Reshaping a minibinder against a Clostridium DUF2383 domain-containing protein

The starting design is a 65-residue minibinder that lays its second and third helices against a largely helical face of a DUF2383 domain-containing protein from Clostridium.

Target sequence: MNYTLSDLIQKLIDIEKDFFNIYVMLEEIFKNNSLAIYAVIKVIKRREKKHIEYYEKLKSSLTDESDESIEFYLYDRISKLLSEFKHNIKLPEIKNTQGLIKYTVEFKRDNIGLLVDVQGRLLEKIDDVNNNIYKILSQVIKDEEKQEKMFEKLLISK

Starting binder: MDIKKELEKIRRKLMSDKSTPGKEFAFAFDLAWMEISDDDDDEDAEEFYKEFLKILKKFLKKLKK

Predicted starting complex, target first:
Amino acid sequence: MNYTLSDLIQKLIDIEKDFFNIYVMLEEIFKNNSLAIYAVIKVIKRREKKHIEYYEKLKSSLTDESDESIEFYLYDRISKLLSEFKHNIKLPEIKNTQGLIKYTVEFKRDNIGLLVDVQGRLLEKIDDVNNNIYKILSQVIKDEEKQEKMFEKLLISK
Amino acid sequence: MDIKKELEKIRRKLMSDKSTPGKEFAFAFDLAWMEISDDDDDEDAEEFYKEFLKILKKFLKKLKK
């Protein structure tokens, strides 16, 4: 019994869903409290929804050939890493738009680090799949970096 | 309705307002503007931008007084 890249992508989807659910909870908290925080939450929540859809599209695009098996011990180590990351996703205490953006930047930095670590582990063990999956993970990482930098710019400019 | 044009009108008003509430919503607008620049034409996007525009108009109304 071998795990596949589809199984890995599903675990990444589950992490994104947990992060999305943080914004669902924050949206409800701020709906009638702060209009500016509420507005920022809706933009971020939509961005996360698009990321989940992108991951789901990536998963559904895998063929029998491209959905390569992952060696059991490698998958087990990656799965434990992902589970620890998922466990640490907590509802933050948010007092203003700056705090919300800081939380979002911090999560995106942590998520980028996770994706890079996973990509590096896969590169060491999977030659042919790494070229295709490496490209896909690289594109996702690049998109996350673009968003992280945009949010970081907003923090710096005031 | 042309949502991009409406958001651009609001952007010009927000950028001219130096008050703290105006600056806070310029921040939210920059996030939404990035979304529009990269967005596609699906039904979900249009519904989202209509709701977002409603929030901004409500805030802009408060900002005037």

From helix 2, the binder's Phe25 meets target Leu35 and Ala36, while Phe27 and Leu31 cover a mostly nonpolar patch including target Val40, Ile101 and Leu154. From helix 3, Phe48, Phe52 and Ile55 lie along the target between Tyr38 and Arg46. The binder's Glu35, Asp38, Asp39 and Asp44 form salt bridges with a basic cluster that includes target Arg46, Arg47 and Lys50.

All structures and binding effects here are computed, not measured, and may be mistaken. Each round makes swaps in the template, the best binder so far.

1. How does the binder fare with arginine in place of Asp30 and glutamine in place of Ala45? It probably matches the template, which stays. Arg30 on helix 2 rests against target Leu154, which aspartate only grazed, while position 45 on helix 3 remains marginal to target Arg46. The binder's Asp39 loses its salt bridge to target Lys50, so gain and loss may cancel.

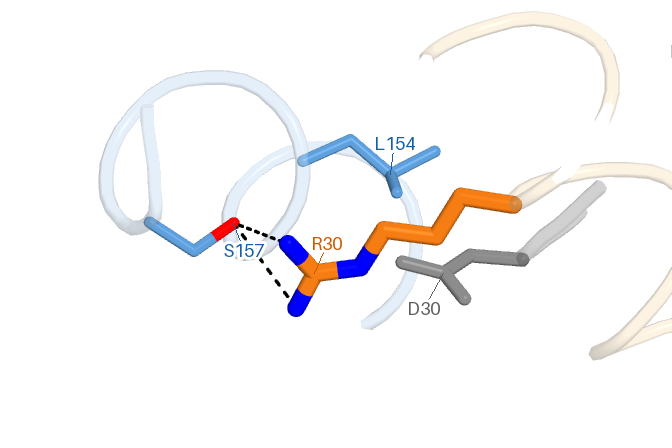
Arginine in place of binder Asp30 beside target Leu154 and Ser157, with the old side chain gray, the new one orange and target residues blue. Here and below, any dashes link polar atoms that lie close in one sampled model; some don't hold up in repeat predictions, and the text doesn't count them.

2. What follows from methionine in place of Phe25, glutamate in place of Asp39 and arginine in place of Lys62? Predicted binding is enhanced, and all three swaps enter the template. Met25 keeps target Leu35 and Ala36, while Glu39 in the loop pairs with target Lys50 but releases Arg46. On helix 3, Arg62 reaches target Leu35, where lysine had no lasting contact, and the binder's Phe59 joins it. Fuller cover of that leucine may outweigh contacts lost by binder Glu24 and Leu31, though no swap can be credited alone.

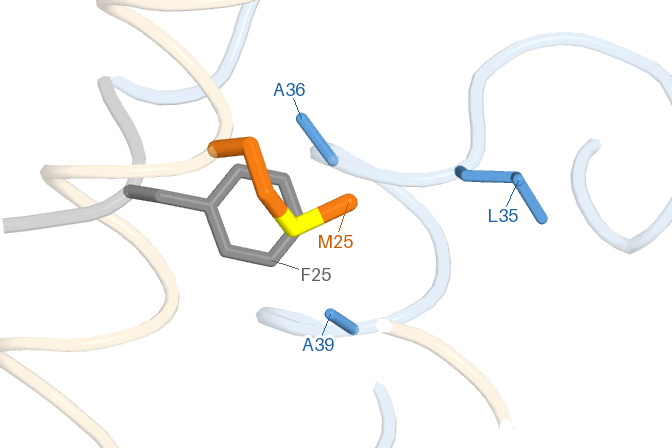
Methionine in place of binder Phe25, with target Leu35, Ala36 and Ala39.

3. Do tyrosine in place of Phe27, glutamate in place of Asp42 and arginine in place of Glu51 strengthen or weaken predicted binding? They weaken it greatly, leaving no reliable bound arrangement. The binder's Phe27 lay among target Val40, Thr97, Ile101 and Leu154, where a hydroxyl may be hard to accommodate. Arg51 puts a positive charge where glutamate paired with target Lys42. Either could matter, whereas binder Asp42 had no stable contact to lose.

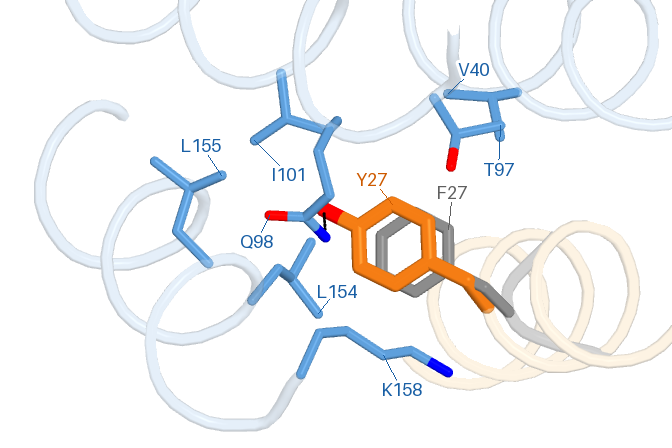
Tyrosine in place of binder Phe27, with nearby target residues including Val40, Thr97, Ile101 and Leu154.

4. With aspartate in place of Glu35, tyrosine in place of Phe52 and arginine in place of Lys58, is the predicted binder better, worse or equivalent? Worse, although the swapped positions keep their partners. Asp35 adds a salt bridge to target Arg46, Tyr52 adds target Val43, and Arg58 stays on target Leu35. However, the binder's Phe27 leaves target Val40 and Ile101 and picks up Gln98 and Lys158, perhaps a poor trade of nonpolar neighbours for polar ones.

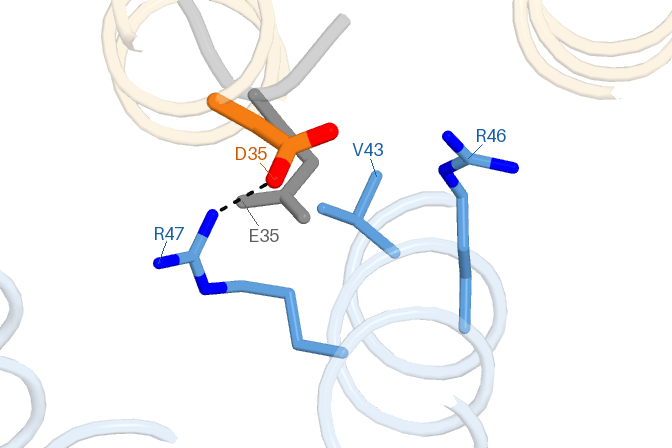
Aspartate in place of binder Glu35, with target Val43, Arg46 and Arg47.

5. How do arginine in place of Phe27, tyrosine in place of Phe48 and phenylalanine in place of Ile55 affect the binder? It probably falls far below the template, and cannot be placed on the target with confidence. Arg27 brings charge to the patch around target Ile101. On helix 3, position 48 gains a hydroxyl beside target Val43, and position 55 gains bulk beside target Tyr38 and Ala39. Burying a charge seems costly, but that swap is not isolated.

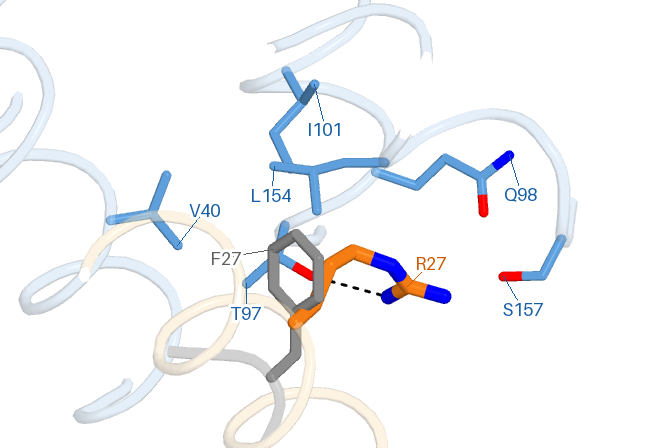
Arginine in place of binder Phe27, with nearby target residues including Val40, Thr97, Ile101 and Leu154.

6. What is the consequence of alanine in place of Asp44? Binding is predicted to improve, and Ala44 joins the template. By now this helix 3 aspartate only brushes target Arg46 and Lys50, and alanine merely skims Arg46. The gains lie elsewhere: binder Glu35 settles against target Arg46 and pairs with Lys50, and binder Ala28 meets target Ala36. Removing an underused acid may ease crowding among negative charges, and alanine also suits a helix.

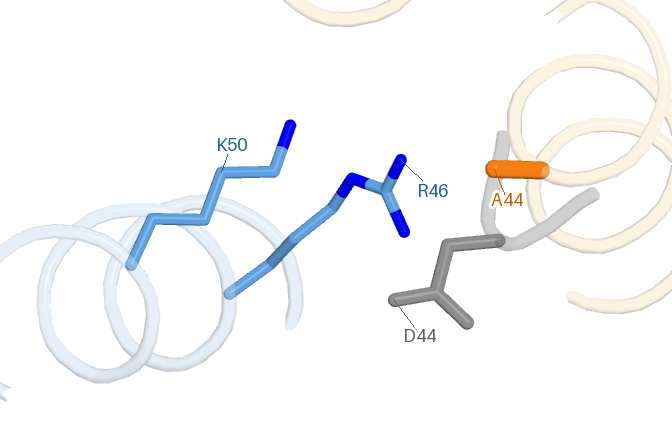
Alanine in place of binder Asp44, with target Arg46 and Lys50.

7. Is threonine in place of Phe48 expected to strengthen or weaken binding? To weaken it. The binder's ring lay against target Val43 and Arg46, whereas the small, polar threonine offers just a hydrogen bond to Arg46. Binder Glu35 also stops nestling against that arginine. The hydrogen bond apparently cannot repay the loss of a broad nonpolar surface.

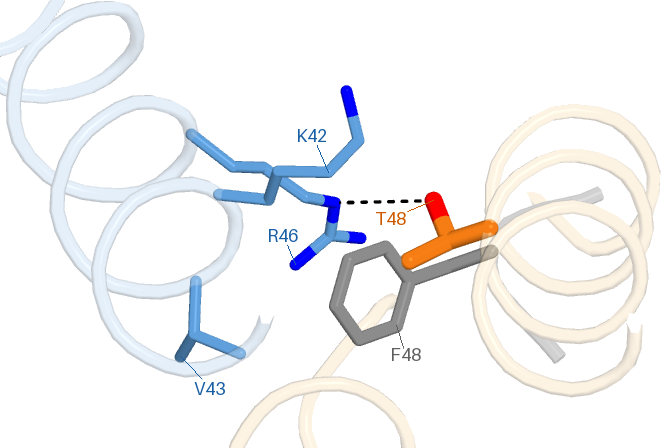
Threonine in place of binder Phe48, with target Lys42, Val43 and Arg46.

8. Do glycine in place of Ala32, methionine in place of Phe52 and isoleucine in place of Phe59 predict a better, worse or equivalent binder? A much worse one, with no dependable docking. The binder gives up the rings that met target Ala39 and Leu35. Its Ala32 hardly reached target Val43, but glycine could loosen helix 2. These possible costs cannot be separated.

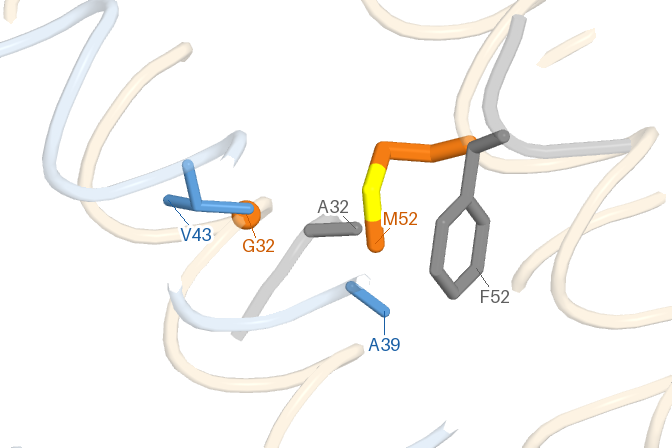
Methionine in place of binder Phe52 and glycine in place of Ala32, with target Ala39 and Val43.

9. Where does the binder stand with methionine in place of Ala28, glutamate in place of Asp38 and serine in place of Arg62? Probably far behind the template, and its position on the target becomes uncertain. Binder Ala28 sat against target Ala36, where methionine may not fit. Serine is probably too short to replace Arg62's contact with target Leu35 and its hydrogen bond to the target's Asn33 backbone. Glu38 at least retains the charge that paired with target Arg47.

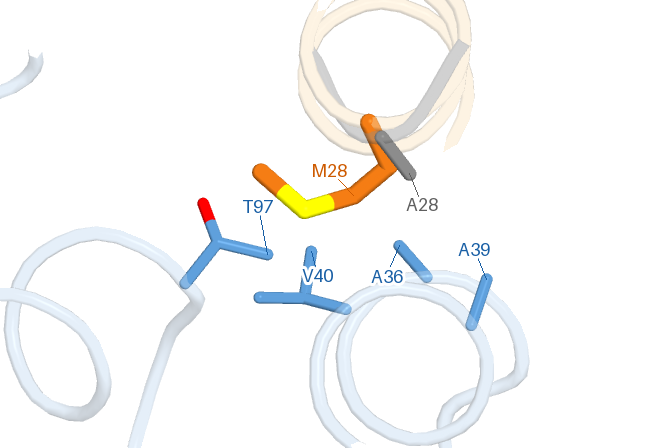
Methionine in place of binder Ala28, laid onto the earlier design's pose, with target Ala36, Ala39, Val40 and Thr97.

10. What comes of methionine in place of Phe59? Predicted binding is sharply reduced. Methionine still touches target Leu35, but binder Met25 loses that leucine, Ala28 loses target Ala36, and Lys58 loses a hydrogen bond to target Asn32. Since this swap comes alone, the ring evidently matters, perhaps by bracing both binder helices around the target's leucine.

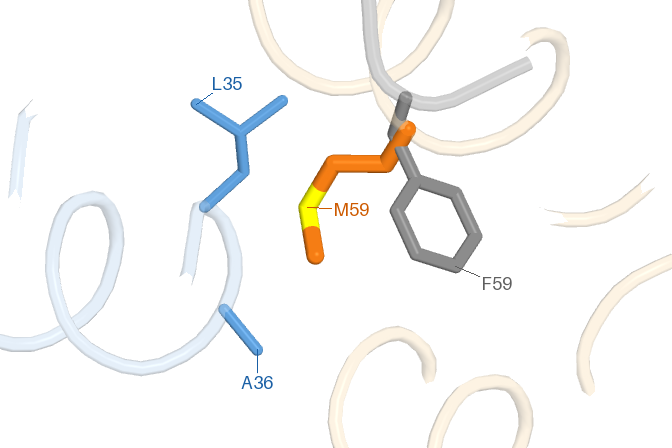
Methionine in place of binder Phe59, with target Leu35 and Ala36.

11. Does asparagine in place of Asp38 strengthen or weaken binding? Neither; predicted binding stays about the same, and the template keeps aspartate. The neutral amide on helix 2 gives up the salt bridge to target Arg47, and binder Glu35 loses its link to target Lys50. These pairings seem dispensable, perhaps because water competes for them.

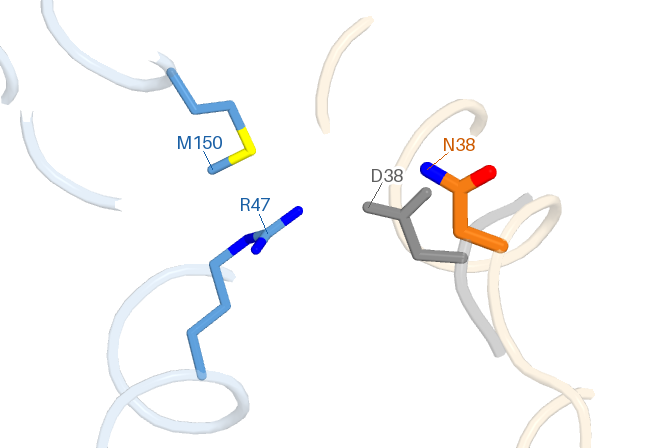
Asparagine in place of binder Asp38, with target Arg47 and Met150.

12. With valine in place of Phe27, glutamate in place of Leu31 and methionine in place of Ile55, should we expect a better, worse or equivalent binder? A far worse one, for which no trustworthy complex emerges. Val27 offers less surface to target Ile101, and Glu31 brings charge to where leucine met target Val40, Val43 and Leu154. Both plausibly undermine the nonpolar patch, while Met55 also reshapes the contact with target Tyr38 and Ala39.

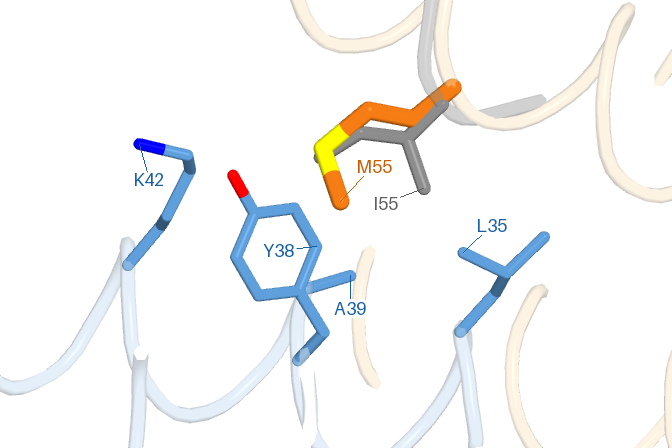
Methionine in place of binder Ile55, laid onto the earlier design's pose, with target Leu35, Tyr38, Ala39 and Lys42.

13. How does a binder with lysine in place of Glu35 and leucine in place of Phe48 compare? It probably underperforms the template badly, and finds no convincing seat on the target. Binder Glu35 paired with target Arg46, Arg47 and Lys50, all of which should repel lysine. Leu48 also removes the ring beside target Val43, so charge reversal may not be the whole explanation.

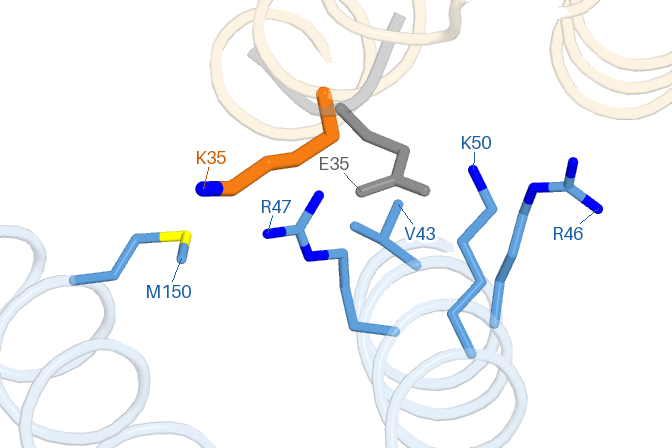
Lysine in place of binder Glu35, with nearby target residues including Arg46, Arg47 and Lys50.

14. What results from valine in place of Leu31 and phenylalanine in place of Ala32? Enhanced binding is predicted, and both swaps pass into the template. Val31 keeps target Val40, Val43 and Leu154 and adds Ile101, while Phe32, like alanine, only grazes Val43. Binder Met34 gains target Met150 and Phe151, though Phe27 trades target Val40 for Gln98, and Glu35 and Lys58 shed contacts. Helix 2 may sit more snugly, but which swap is responsible remains open.

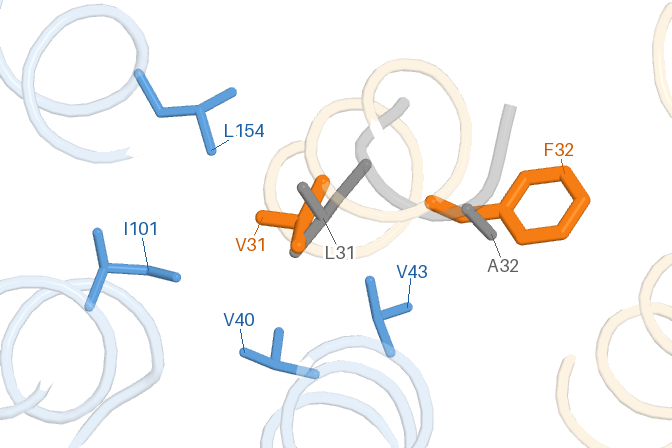
Valine in place of binder Leu31 and phenylalanine in place of Ala32, with target Val40, Val43, Ile101 and Leu154.

15. Are tyrosine in place of Phe32 and phenylalanine in place of Met34 predicted to strengthen or weaken binding? To weaken it. Tyr32 makes firmer contact with target Val43 and adds Ala39, but Phe34 keeps only target Met150, losing Phe151 and Leu154. Binder Val31 also loses target Ile101, and Glu35 loses target Lys50. Flexible methionine may follow this surface better than a rigid ring does.

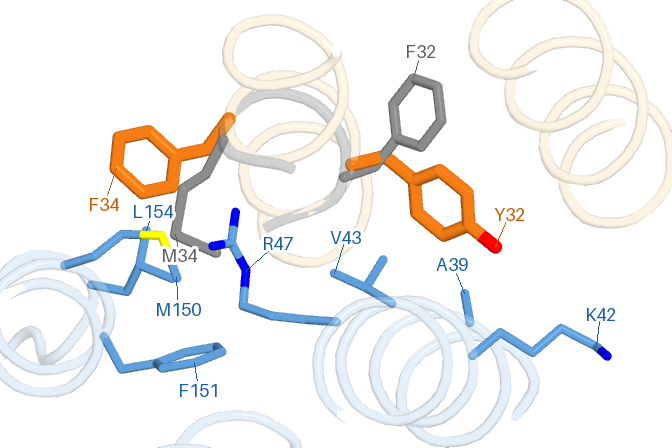
Phenylalanine in place of binder Met34 and tyrosine in place of Phe32, with target residues including Val43, Met150, Phe151 and Leu154.

16. Do aspartate in place of Glu39 and arginine in place of Phe59 make the modelled binder better, worse or equivalent? Much worse. Asp39 preserves the loop's salt bridges to target Arg46 and Lys50, but Arg59 scarcely reaches target Leu35. New contacts from binder Ala44 and Phe48 do not compensate. Given round 10, losing the ring is the likelier cause.

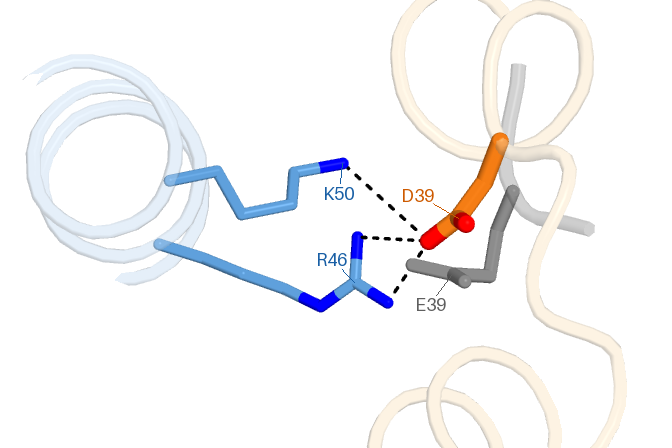
Aspartate in place of binder Glu39, with target Arg46 and Lys50.

17. How do valine in place of Ala28, tyrosine in place of Phe48 and tyrosine in place of Phe59 affect the binder? It probably falls well short of the template. Val28 keeps target Ala36, but Tyr48 loses target Val43 and Tyr59 nearly leaves target Leu35. Binder Met25 loses Leu35 too, and Val31 loses target Ile101. The hydroxyls may suit these nonpolar contacts poorly, though valine's bulk could contribute.

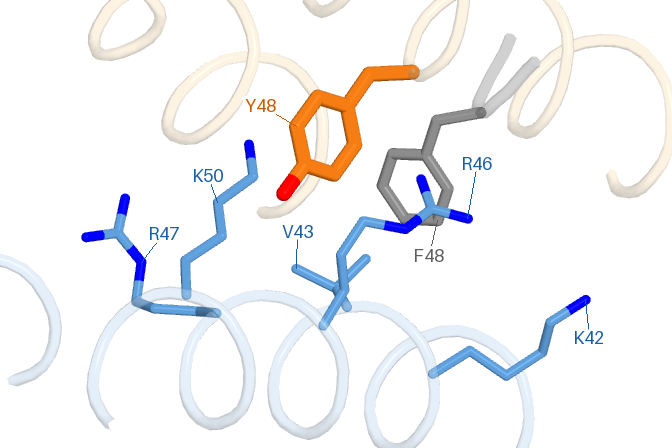
Tyrosine in place of binder Phe48, with target Lys42, Val43, Arg46, Arg47 and Lys50.

The best design is the template from round 14. It carries Met25, Val31, Phe32, Glu39, Ala44 and Arg62, and is predicted to bind far better than the start, with a confidently modelled interface.

Final binder: MDIKKELEKIRRKLMSDKSTPGKEMAFAFDVFWMEISDEDDDEAAEEFYKEFLKILKKFLKRLKK

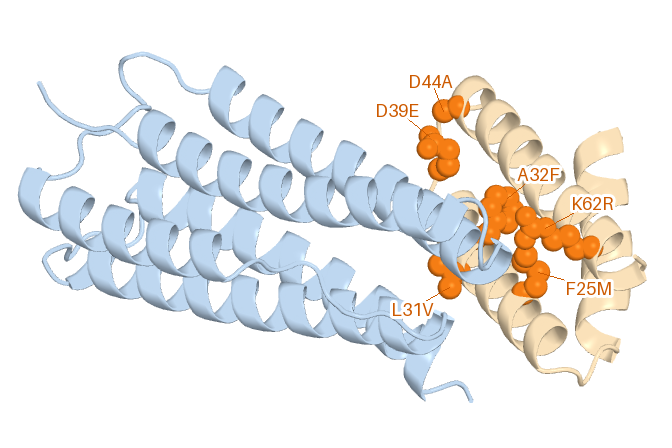
The whole final complex, with the target pale blue, the binder pale orange and side chains that differ from the start as orange spheres.

What does this target want from a binder? The predictions favor close nonpolar cover of target Leu35 by binder Phe59, supported by Met25 and Arg62, with a small Ala28 against target Ala36. They favor Phe27, Val31 and flexible Met34 across the patch spanning target Val40, Ile101, Met150 and Leu154. Along helix 3, they favor Phe48 over target Val43, with Phe52 and Ile55 beside target Ala39. The single swaps make the clearest case for phenylalanine at binder positions 48 and 59.

The predictions also favor acids at binder positions 35 and 39, facing target Arg46, Arg47 and Lys50, and at 51, facing target Lys42. More acid is not always useful, since binder position 38 can be neutral and 44 does better as alanine. They argue against replacing the rings at 27, 48 and 59, even with tyrosine, putting charge into the nonpolar patch, or facing the target's basic residues with positive ones, though much of that evidence comes from combined swaps.